# Minibinder edits against a FadR family regulator

The target is a FadR family transcriptional regulator from Mycetocola, possibly a single domain of it.

Target sequence: MPSTLQPAPRASLADGVATQLREALAAGTFEVGTKLPTERELTESFRVGRTTIREAVRALAAEGLLVSRQGSGVFVAASTPLASLERRLSAASLLDVLNTRFALETHAARLAAENRDDAEVEALDALLRERDTHASGSPAFVAIDFDFHRAILVASKNGVLVDVFDALASRLADAFADVVEFELSDDILAEHTEGHHGIVRAIERRDADAAGRISGEILADTIRLVSRG

Starting binder: MSEEEIEEELEKLQEEFEEALEEVKEEGADPEELMKKLFKIFKKARKLRKEAIYSPYAFLVNLLHGAVFVAFMEQFKKYRKERR

Folding the sequences together gives this model.
């Protein structure tokens, strides 16, 4: 049985390199989605052989932190194991993401109504006013709309909800962009806009039931549109 | 799309993203122009993701898609600050 396994000297060096790279990734030294320094650059920096670098990269790839592409280099996949969960969730179906968003955001809206401060209500109003100055589906519109929904989670005062929302960020952004692309009716867009303002009014009034209901109605409508498409 | 076509498109988008990130570091970079460029890459990655759902490249495409979105949001935040 494997109780007699012993580390090889090369594996020990590779573990050291992996540890330093892991710490650099966690510190933000290399941005997610960008290319890691070349194998040659890494061998020079760490003063180890290419085989040692390759083993360290394989170890971090197995942890979901790096991805290696033949002929193109090594890319940063995640900065921490939690960001590796984000990678797995990014493969989830759009409908699964939307149903998860429904559960998180309807409850977050209720909590926001109960727990928000006045500054958070002002921030929500400001975000909607700014969003309304941009064309539906424009880059700024999508960014502000994402920030609006995130601000509701911030106002809930539950940091775990914010962290989960952030882990799903790019997939949640797809849901916003998809609604704009599939919705060509001005009437449907007007109802969604009114619904967003309705959420803010409910939160301002501290009406948790209304905040949850209105948020849920918007998300259910989105789920129906995506399901038909 | 075939798996080879998905791989080729993924490589192309990764190169576009790397170029955009280098522009972010340049003196005098315009956040509005960069956020528009990144949003364009985001939309292409989103389209590729729909094609790649069941391919061996699905995770890499989703990873690129997420990284581009984060970069896009960072440029948008700079754009908003500069307009104050």
């Amino acid at each position: 049985m494997p109780s007699t396994l012993q580390p090889a000297p090369r594996a020990s060096l590779a573990d050291g390199v992996a540890t330093q790279l892991r710490e650099a990734l966690a510190a933000g030294t290399f941005e997610v989605g960008t290319k890691l320094p070349t194998e040659r650059e890494l061998t020079e920096s760490f003063r180890v052989g290419r085989t040692t670098i390759r083993e360290a990269v394989r170890a971090l790839a197995a942890e979901g932190l790096l991805v290696s592409r033949q002929g193109s280099g090594v890319f940063v996949a995640a900065s921490t194991p939690l960001a590796s969960l984000e990678r797995r969730l990014s493969a989830a179906s759009l409908l699964d993401v939307l149903n998860t968003r429904f559960a998180l955001e309807t409850h977050a809206a209720r909590l926001a109504a109960e727990n928000r401060d006045d500054a958070e209500v002002e921030a929500l109003d400001a975000l909607l006013r700014e969003r309304d100055t941009h064309a539906s589906g424009s880059p700024a519109f999508v960014a502000i709309d994402f920030d609006f929904h995130r601000a509701i989670l911030v106002a809930s005062k539950n940091g775990v909800l914010v962290d989960v929302f952030d882990a799903l960020a790019s997939r949640l952004a797809d849901a916003f962009a998809d609604v704009v692309e599939f919705e060509l009716s001005d009437d449907i867009l007007a109802e969604h806009t009114e619904g967003h303002h309705g959420i803010v009014r409910a939160i301002e009034r501290r009406d948790a039931d209304a905040a949850g209901r209105i948020s849920g109605e918007i998300l259910a409508d989105t789920i129906r549109l995506v399901s038909r498409g | 799309m075939s798996e080879e076509e998905i791989e080729e498109e993924l490589e192309k988008l990764q190169e576009e993203f790397e170029e955009a990130l280098e522009e972010v570091k340049e003196e005098g970079a315009d956040p509005e122009e960069l956020m528009k460029k990144l949003f364009k890459i985001f939309k292409k990655a989103r389209k590729l993701r729909k094609e790649a759902i069941y391919s061996p490249y699905a995770f890499l495409v989703n990873l690129l898609h997420g990284a581009v979105f984060v970069a896009f949001m960072e440029q948008f935040k700079k754009y908003r600050k500069e307009r104050r």

All structures and binding effects here are predictions, not measurements, and they may be mistaken.

## The binder's helical face

Trial 1 edits Phe76 to Leu in helix 3 of the binder, where the ring rests on the target's Ala140, Ala143 and Ile144. The variant comes out far behind in the prediction and cannot be placed reliably on the target. Leucine is hydrophobic too, so the likely shortfall is the size or flat shape of the ring.

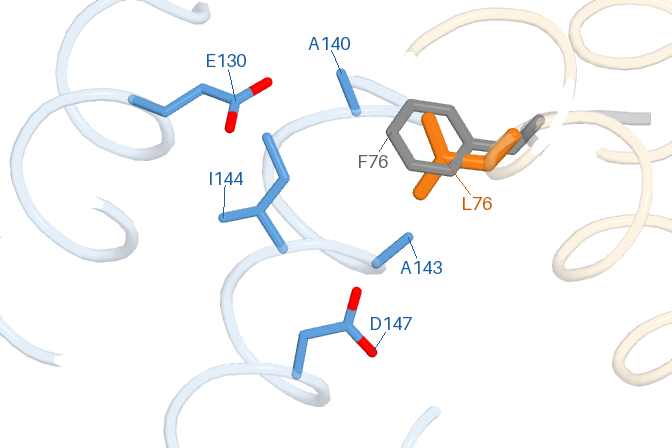
Phe76 to Leu near the target's Ala140, Ala143 and Ile144, with the old side chain gray, the new one orange and target residues blue. In every panel, a dashed line is a polar contact in that particular model; only those that persist from model to model count as bonds in the text.

Trial 2 combines Phe17 to Asn, Phe39 to Trp, Phe59 to Trp and Arg80 to Ser. Phe17, in helix 1, only grazes the target's Val32, while Phe39, in helix 2, covers its Pro139 and Val142. In helix 3, Phe59 meets the target's Arg87 and Ala91, and Arg80 forms salt bridges with its Glu130 and Asp147. The set is predicted to diminish binding. With no dependable pose, lost charge pairing and crowding by tryptophan are both possible causes.

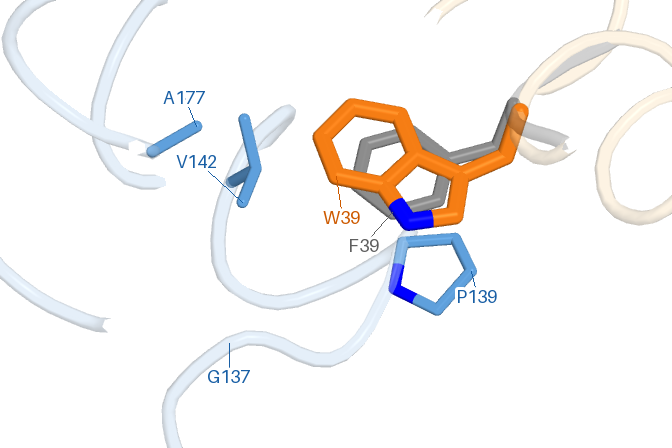
Phe39 to Trp, overlaid on the earlier pose, near the target's Pro139 and Val142.

Trial 3 makes Phe39 to Tyr, Arg49 to Glu, Leu63 to Ala and Phe72 to Val. Phe39 lies on the target's Pro139 and Val142, and Arg49 pairs with its Asp174 while sitting near its like-charged Arg171. Leu63 contacts the target's Val32 and Ala77, and Phe72 its Pro139 and Ala143. This variant is far inferior by the score, and its placement is uncertain. Shrinking two hydrophobic side chains could be costly, as could putting an acid beside the target's Asp174.

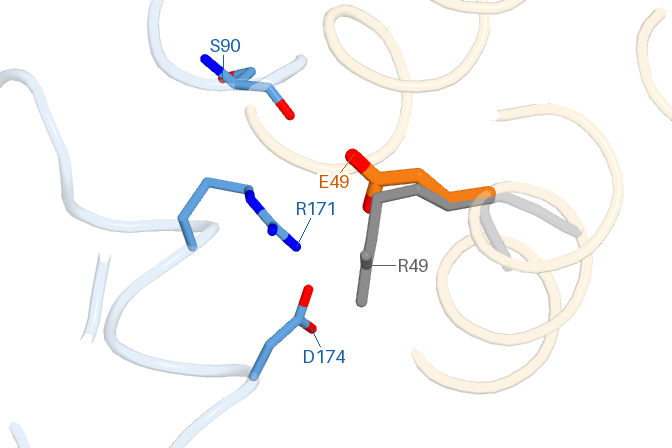
Arg49 to Glu, overlaid on the earlier pose, with the target's Ser90, Arg171 and Asp174.

Trial 4 changes helix 3 with Asn62 to Val, Leu63 to Phe, His65 to Tyr and Gly66 to Leu. Asn62 hydrogen-bonds to the backbone of the target's Ser90, and Leu63 meets its Val32 and Ala77. His65 rests on the target's Ser170 and bonds to its Asp174, while Gly66 just brushes that serine. The combination is expected to reduce affinity sharply. No trustworthy pose emerges, but bulkier, greasier residues may suit this partly polar surface poorly.

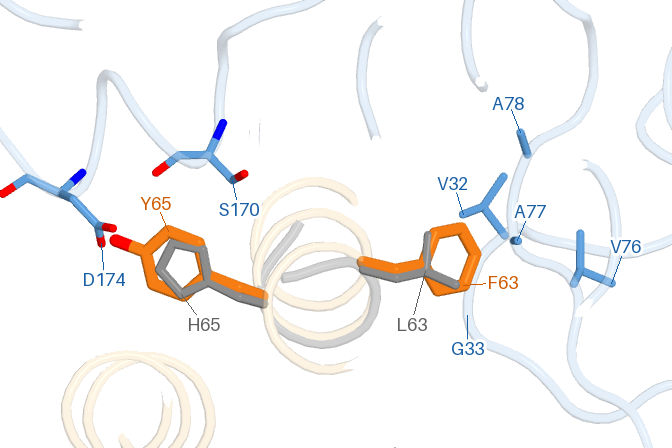
His65 to Tyr and Leu63 to Phe, overlaid on the earlier pose, near the target's Val32, Ala77, Ser170 and Asp174.

Trial 5 joins Leu63 to Pro, His65 to Tyr, Phe72 to Trp and Arg80 to Ser. In that order, the old residues contact the target at Val32 and Ala77, Ser170 and Asp174, Pro139 and Ala143, and Glu130 and Asp147. The variant falls behind in the prediction, again without a settled pose. Proline tends to disrupt helices and serine cannot form salt bridges, though no edit is tested alone. The starting design remains the incumbent.

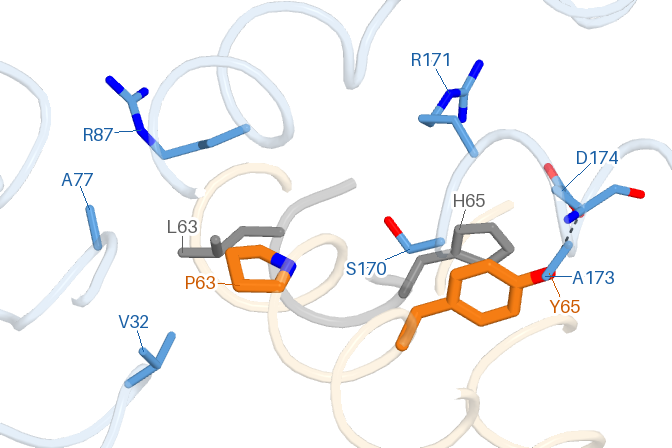
Leu63 to Pro and His65 to Tyr, with the target's Val32, Ala77, Ser170 and Asp174.

## Helix 2 and the start of helix 3

Trial 6 introduces Lys36 to Tyr, Phe42 to Trp and Arg49 to Gln in helix 2, with Gly66 to Arg in helix 3. Lys36 and Gly66 scarcely reach the target's Pro139 and Ser170, respectively. Phe42 sits on its Ala173, and Arg49 lies by its Asp174 and Arg171. The set is predicted to boost binding, and all four edits enter the incumbent.

The pose shifts. Tyr36 now rests on the target's Pro139, and Trp42 spreads over its Val142, Ala173 and Asp174 and hydrogen-bonds to its Ser170. Gln49 meets the target's Ser90, and Arg66 forms a salt bridge with its Glu86. Elsewhere, the binder's Lys43 takes over from Arg46 in pairing with the target's Glu181, and Arg80 loses the target's Asp147. Broader aromatic packing, the new pairing with Glu86 and the removal of a charge near Arg171 may all contribute.

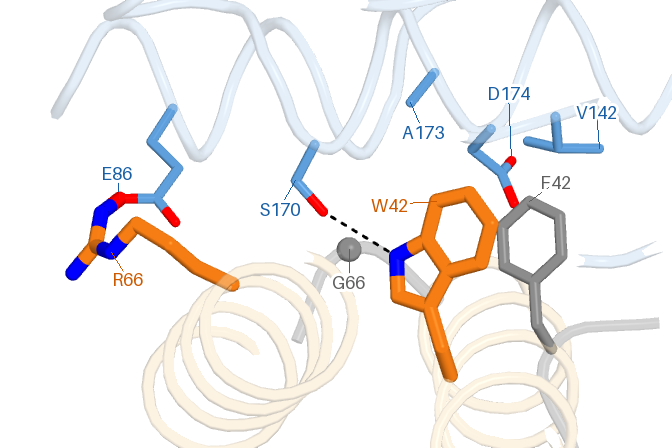
Phe42 to Trp and Gly66 to Arg, with the target's Glu86, Val142, Ser170, Ala173 and Asp174.

Trial 7 pairs Phe39 to Tyr with Phe59 to Glu. Phe39 covers the target's Pro139 and Val142, and Phe59 leans on its Arg87. The pair is superior by the score and is carried forward. Tyr39 keeps the same partners, while Glu59 touches the target's Ala83 and hydrogen-bonds to its Ser79, including the backbone. The binder's Arg83 also gains a bond to the target's His134, though His65 loses one to its Ser170. Polar bonding at position 59 is a plausible, but not isolated, cause. Tyr39 also appears in trial 3, so it evidently can be accommodated in other company.

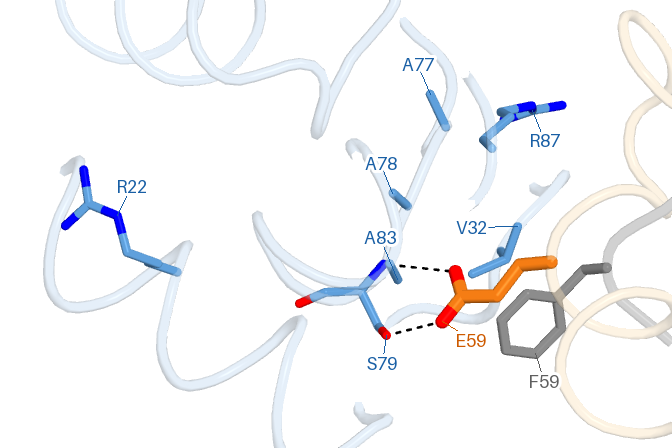
Phe59 to Glu among the target's Ser79, Ala83 and Arg87.

## The center of the interface

Trial 8 makes Arg46 to His in helix 2 and Phe69 to Tyr in helix 3. Arg46 pairs with the target's Asp174, bonds to its Ser90 backbone and lies against its Arg171. Phe69 sits on the target's Phe146 and Ala173. Together the edits are expected to reduce affinity greatly. His46 hydrogen-bonds to the target's Asp174 and Asp178 but gives up the salt bridge and the Ser90 bond. Tyr69 lies on the target's Ala169, Ser170 and Ala173, away from Phe146. Either loss could be responsible.

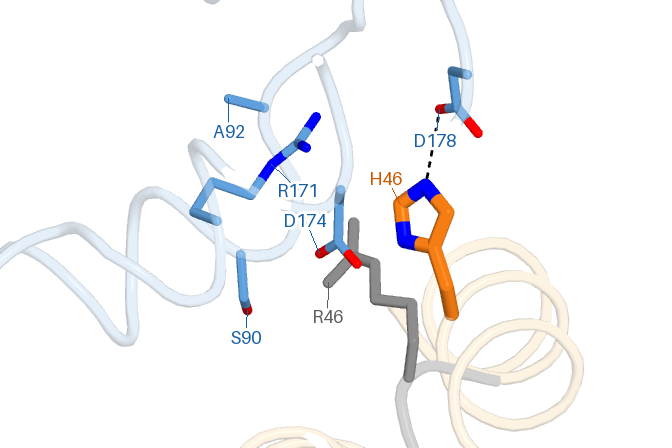
Arg46 to His, with the target's Ser90, Arg171, Asp174 and Asp178.

Trial 9 tests Phe69 to Met alone, replacing the ring that meets the target's Phe146 and Ala173. It comes out far behind the incumbent in the prediction. Met69 touches the target's Ala169 and Ser170 instead, and the binder's Trp42 loses packing on the target's Asp174 and Ala177, despite gaining a hydrogen bond to the former. The binder's Met73 now reaches Phe146, but a flexible chain at 69 seems a poor substitute for a rigid, nonpolar ring.

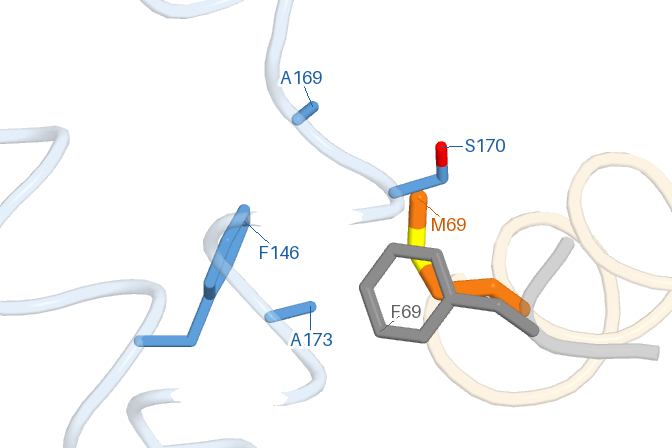
Phe69 to Met beside the target's Phe146, Ala169, Ser170 and Ala173.

Trial 10 couples Tyr36 to Arg with Phe69 to Tyr. The old rings rest on the target's Pro139 and on its Phe146 and Ala173, respectively. The variant is inferior by the score. Arg36 makes only glancing contact with the proline, and Tyr69 meets the target's Ser170 and Ala173 but not Phe146. Weaker packing at either site could explain this.

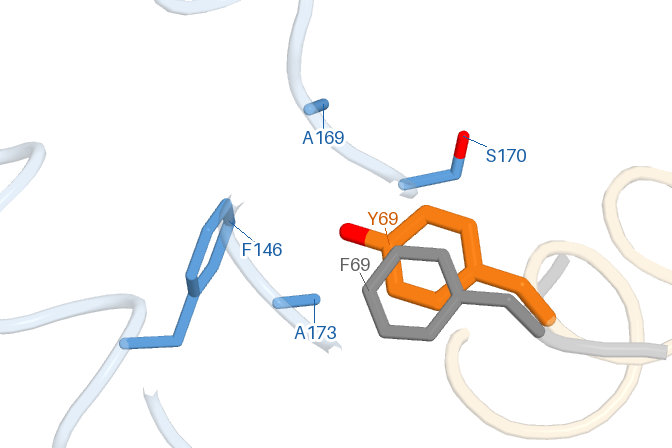
Phe69 to Tyr near the target's Phe146, Ala169, Ser170 and Ala173.

## The loop and the edges

Trial 11 edits Tyr54 to Leu and Ser55 to Asp in the loop before helix 3, where both residues only skim the target's Arg87. The pair is predicted to diminish binding. Neither new residue holds a consistent contact, the pose moves, and the binder's Ile53 leaves the target's Ala91, although Asn62 and Met73 gain packing. The effect may be indirect, through the shape of the loop.

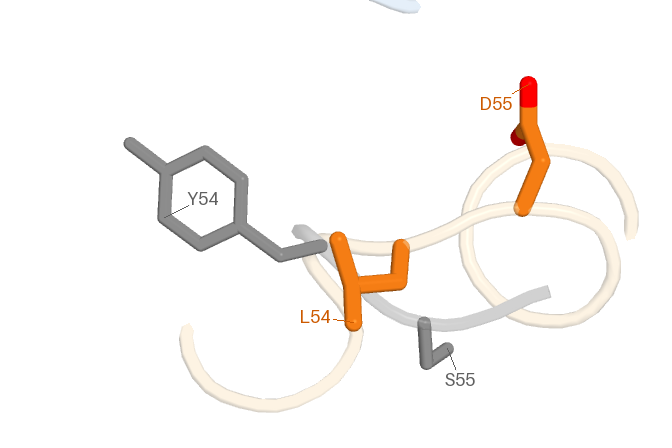
Tyr54 to Leu and Ser55 to Asp, with the old binder overlaid on the new pose and no target residue near enough to draw.

Trial 12 changes Phe76 to Tyr, where the ring lies on the target's Ala143 and Ile144. The edit is expected to enhance affinity and joins the incumbent. Tyr76 keeps both contacts, and also packs against and hydrogen-bonds to the target's Asp147. Read alongside the leucine of trial 1, this suggests that the site favors a ring, with a hydroxyl able to reach the acid beside the hydrophobic patch.

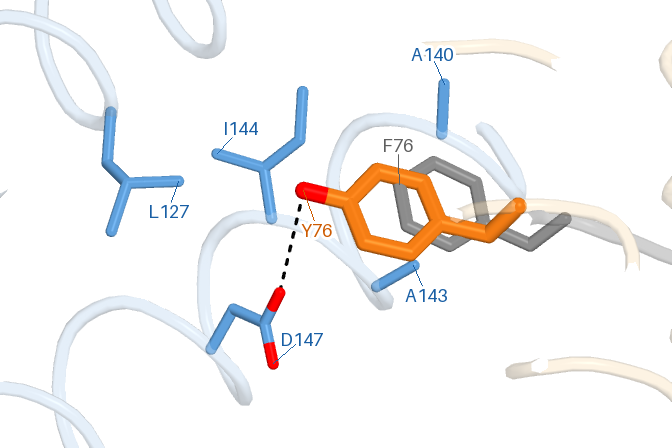
Phe76 to Tyr, with the target's Ala143, Ile144 and Asp147.

Trial 13 makes Lys43 to Tyr in helix 2, replacing a salt-bridge partner of the target's Glu181. The variant ends up behind in the prediction. Tyr43 hardly reaches the glutamate, and the binder's Arg46 trades its bond to the target's Ser90 for salt bridges with Asp178 and Glu181. That rearrangement apparently does not make up for the missing lysine.

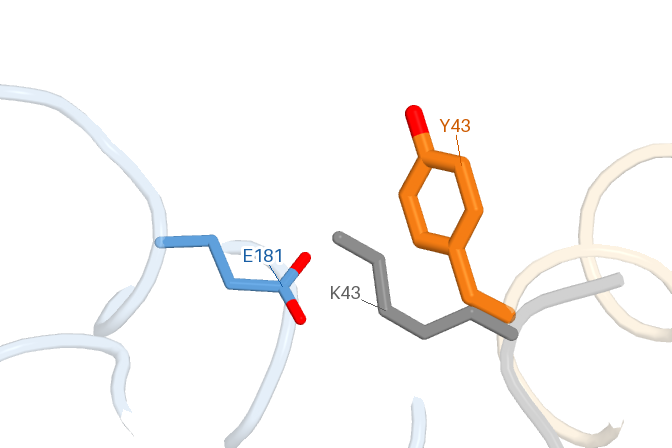
Lys43 to Tyr beside the target's Glu181.

## The aromatic patches and their surroundings

Trial 14 combines Tyr39 to Phe and Phe72 to His. Both old rings touch the target's Pro139, with Tyr39 also on its Val142 and Phe72 on its Ala143. The pair is far inferior by the score. Phe39 retains its partners, whereas His72 keeps only the proline. The smaller, more polar histidine is the likelier culprit, although the reversion at 39 may share the cost.

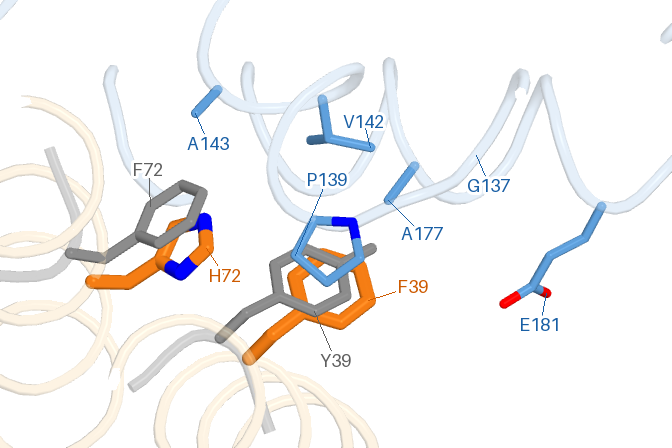
Tyr39 to Phe and Phe72 to His, near the target's Pro139, Val142 and Ala143.

Trial 15 makes Arg46 to Ser, Pro56 to Met, Phe69 to Tyr and Arg80 to Glu. Arg46 engages the target's Ser90, Arg171 and Asp174, and Pro56, in the loop, grazes its Val32 and Gly33. Phe69 contacts the target's Phe146, Ala169, Ser170 and Ala173, while Arg80 rests on its Leu127 and pairs with its Glu130. The set is predicted to diminish binding severely. Ser46 manages only a hydrogen bond to Asp174, Met56 remains peripheral, and Tyr69 keeps the old ring's contacts. Glu80 bonds to the target's His134 but brings negative charge next to its Glu130. Losing both arginines is a plausible cause, despite new salt bridges from the binder's Lys43 and Lys50.

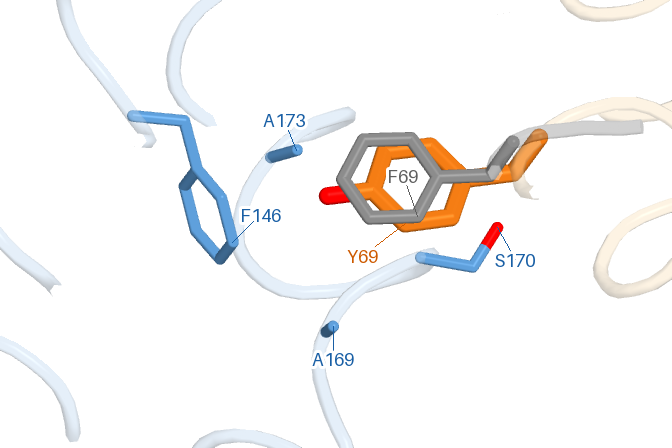
Phe69 to Tyr, with the target's Phe146, Ala169, Ser170 and Ala173.

## The interface as a whole

The best design is the incumbent from trial 12, which carries Lys36 to Tyr, Phe39 to Tyr, Phe42 to Trp, Arg49 to Gln, Phe59 to Glu, Gly66 to Arg and Phe76 to Tyr. It comes out far ahead of the start in the prediction, and its interface is modelled with confidence.

Final binder: MSEEEIEEELEKLQEEFEEALEEVKEEGADPEELMYKLYKIWKKARKLQKEAIYSPYAELVNLLHRAVFVAFMEQYKKYRKERR

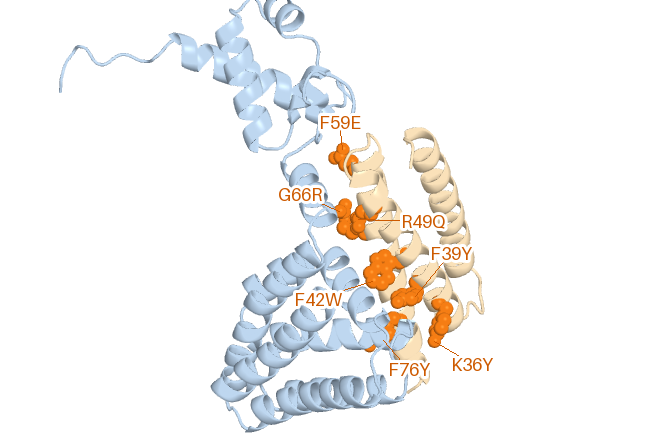
The whole final complex, with the target pale blue, the binder pale orange and side chains that differ from the start as orange spheres.

The predictions favor aromatic side chains from helices 2 and 3 over the target's hydrophobic patches. Single edits give the clearest support to Phe69, against the target's Phe146 and Ala173, and to Tyr76, across its Ala143, Ile144 and Asp147. Evidence from combined edits supports Tyr36, Tyr39 and Phe72 around the target's Pro139, and Trp42 over its Ala173 and Ala177.

Around these rings, the predictions favor positive charges facing the target's acids: Lys43 for Glu181, Arg46 for Asp174, Arg66 for Glu86 and Arg80 for Glu130. Only Lys43 is tested alone. Polar residues appear to suit the remaining surface, with Gln49 at the target's Ser90, Glu59 at its Ser79 and His65 at its Asp174.

The predictions argue against replacing the rings at 69 and 76 with aliphatic chains, or removing the charge at 43. More tentatively, they disfavor a smaller residue at 72, loss of the arginines at 46 and 80, disturbance of the loop at 54 and 55, and acids placed beside the target's own.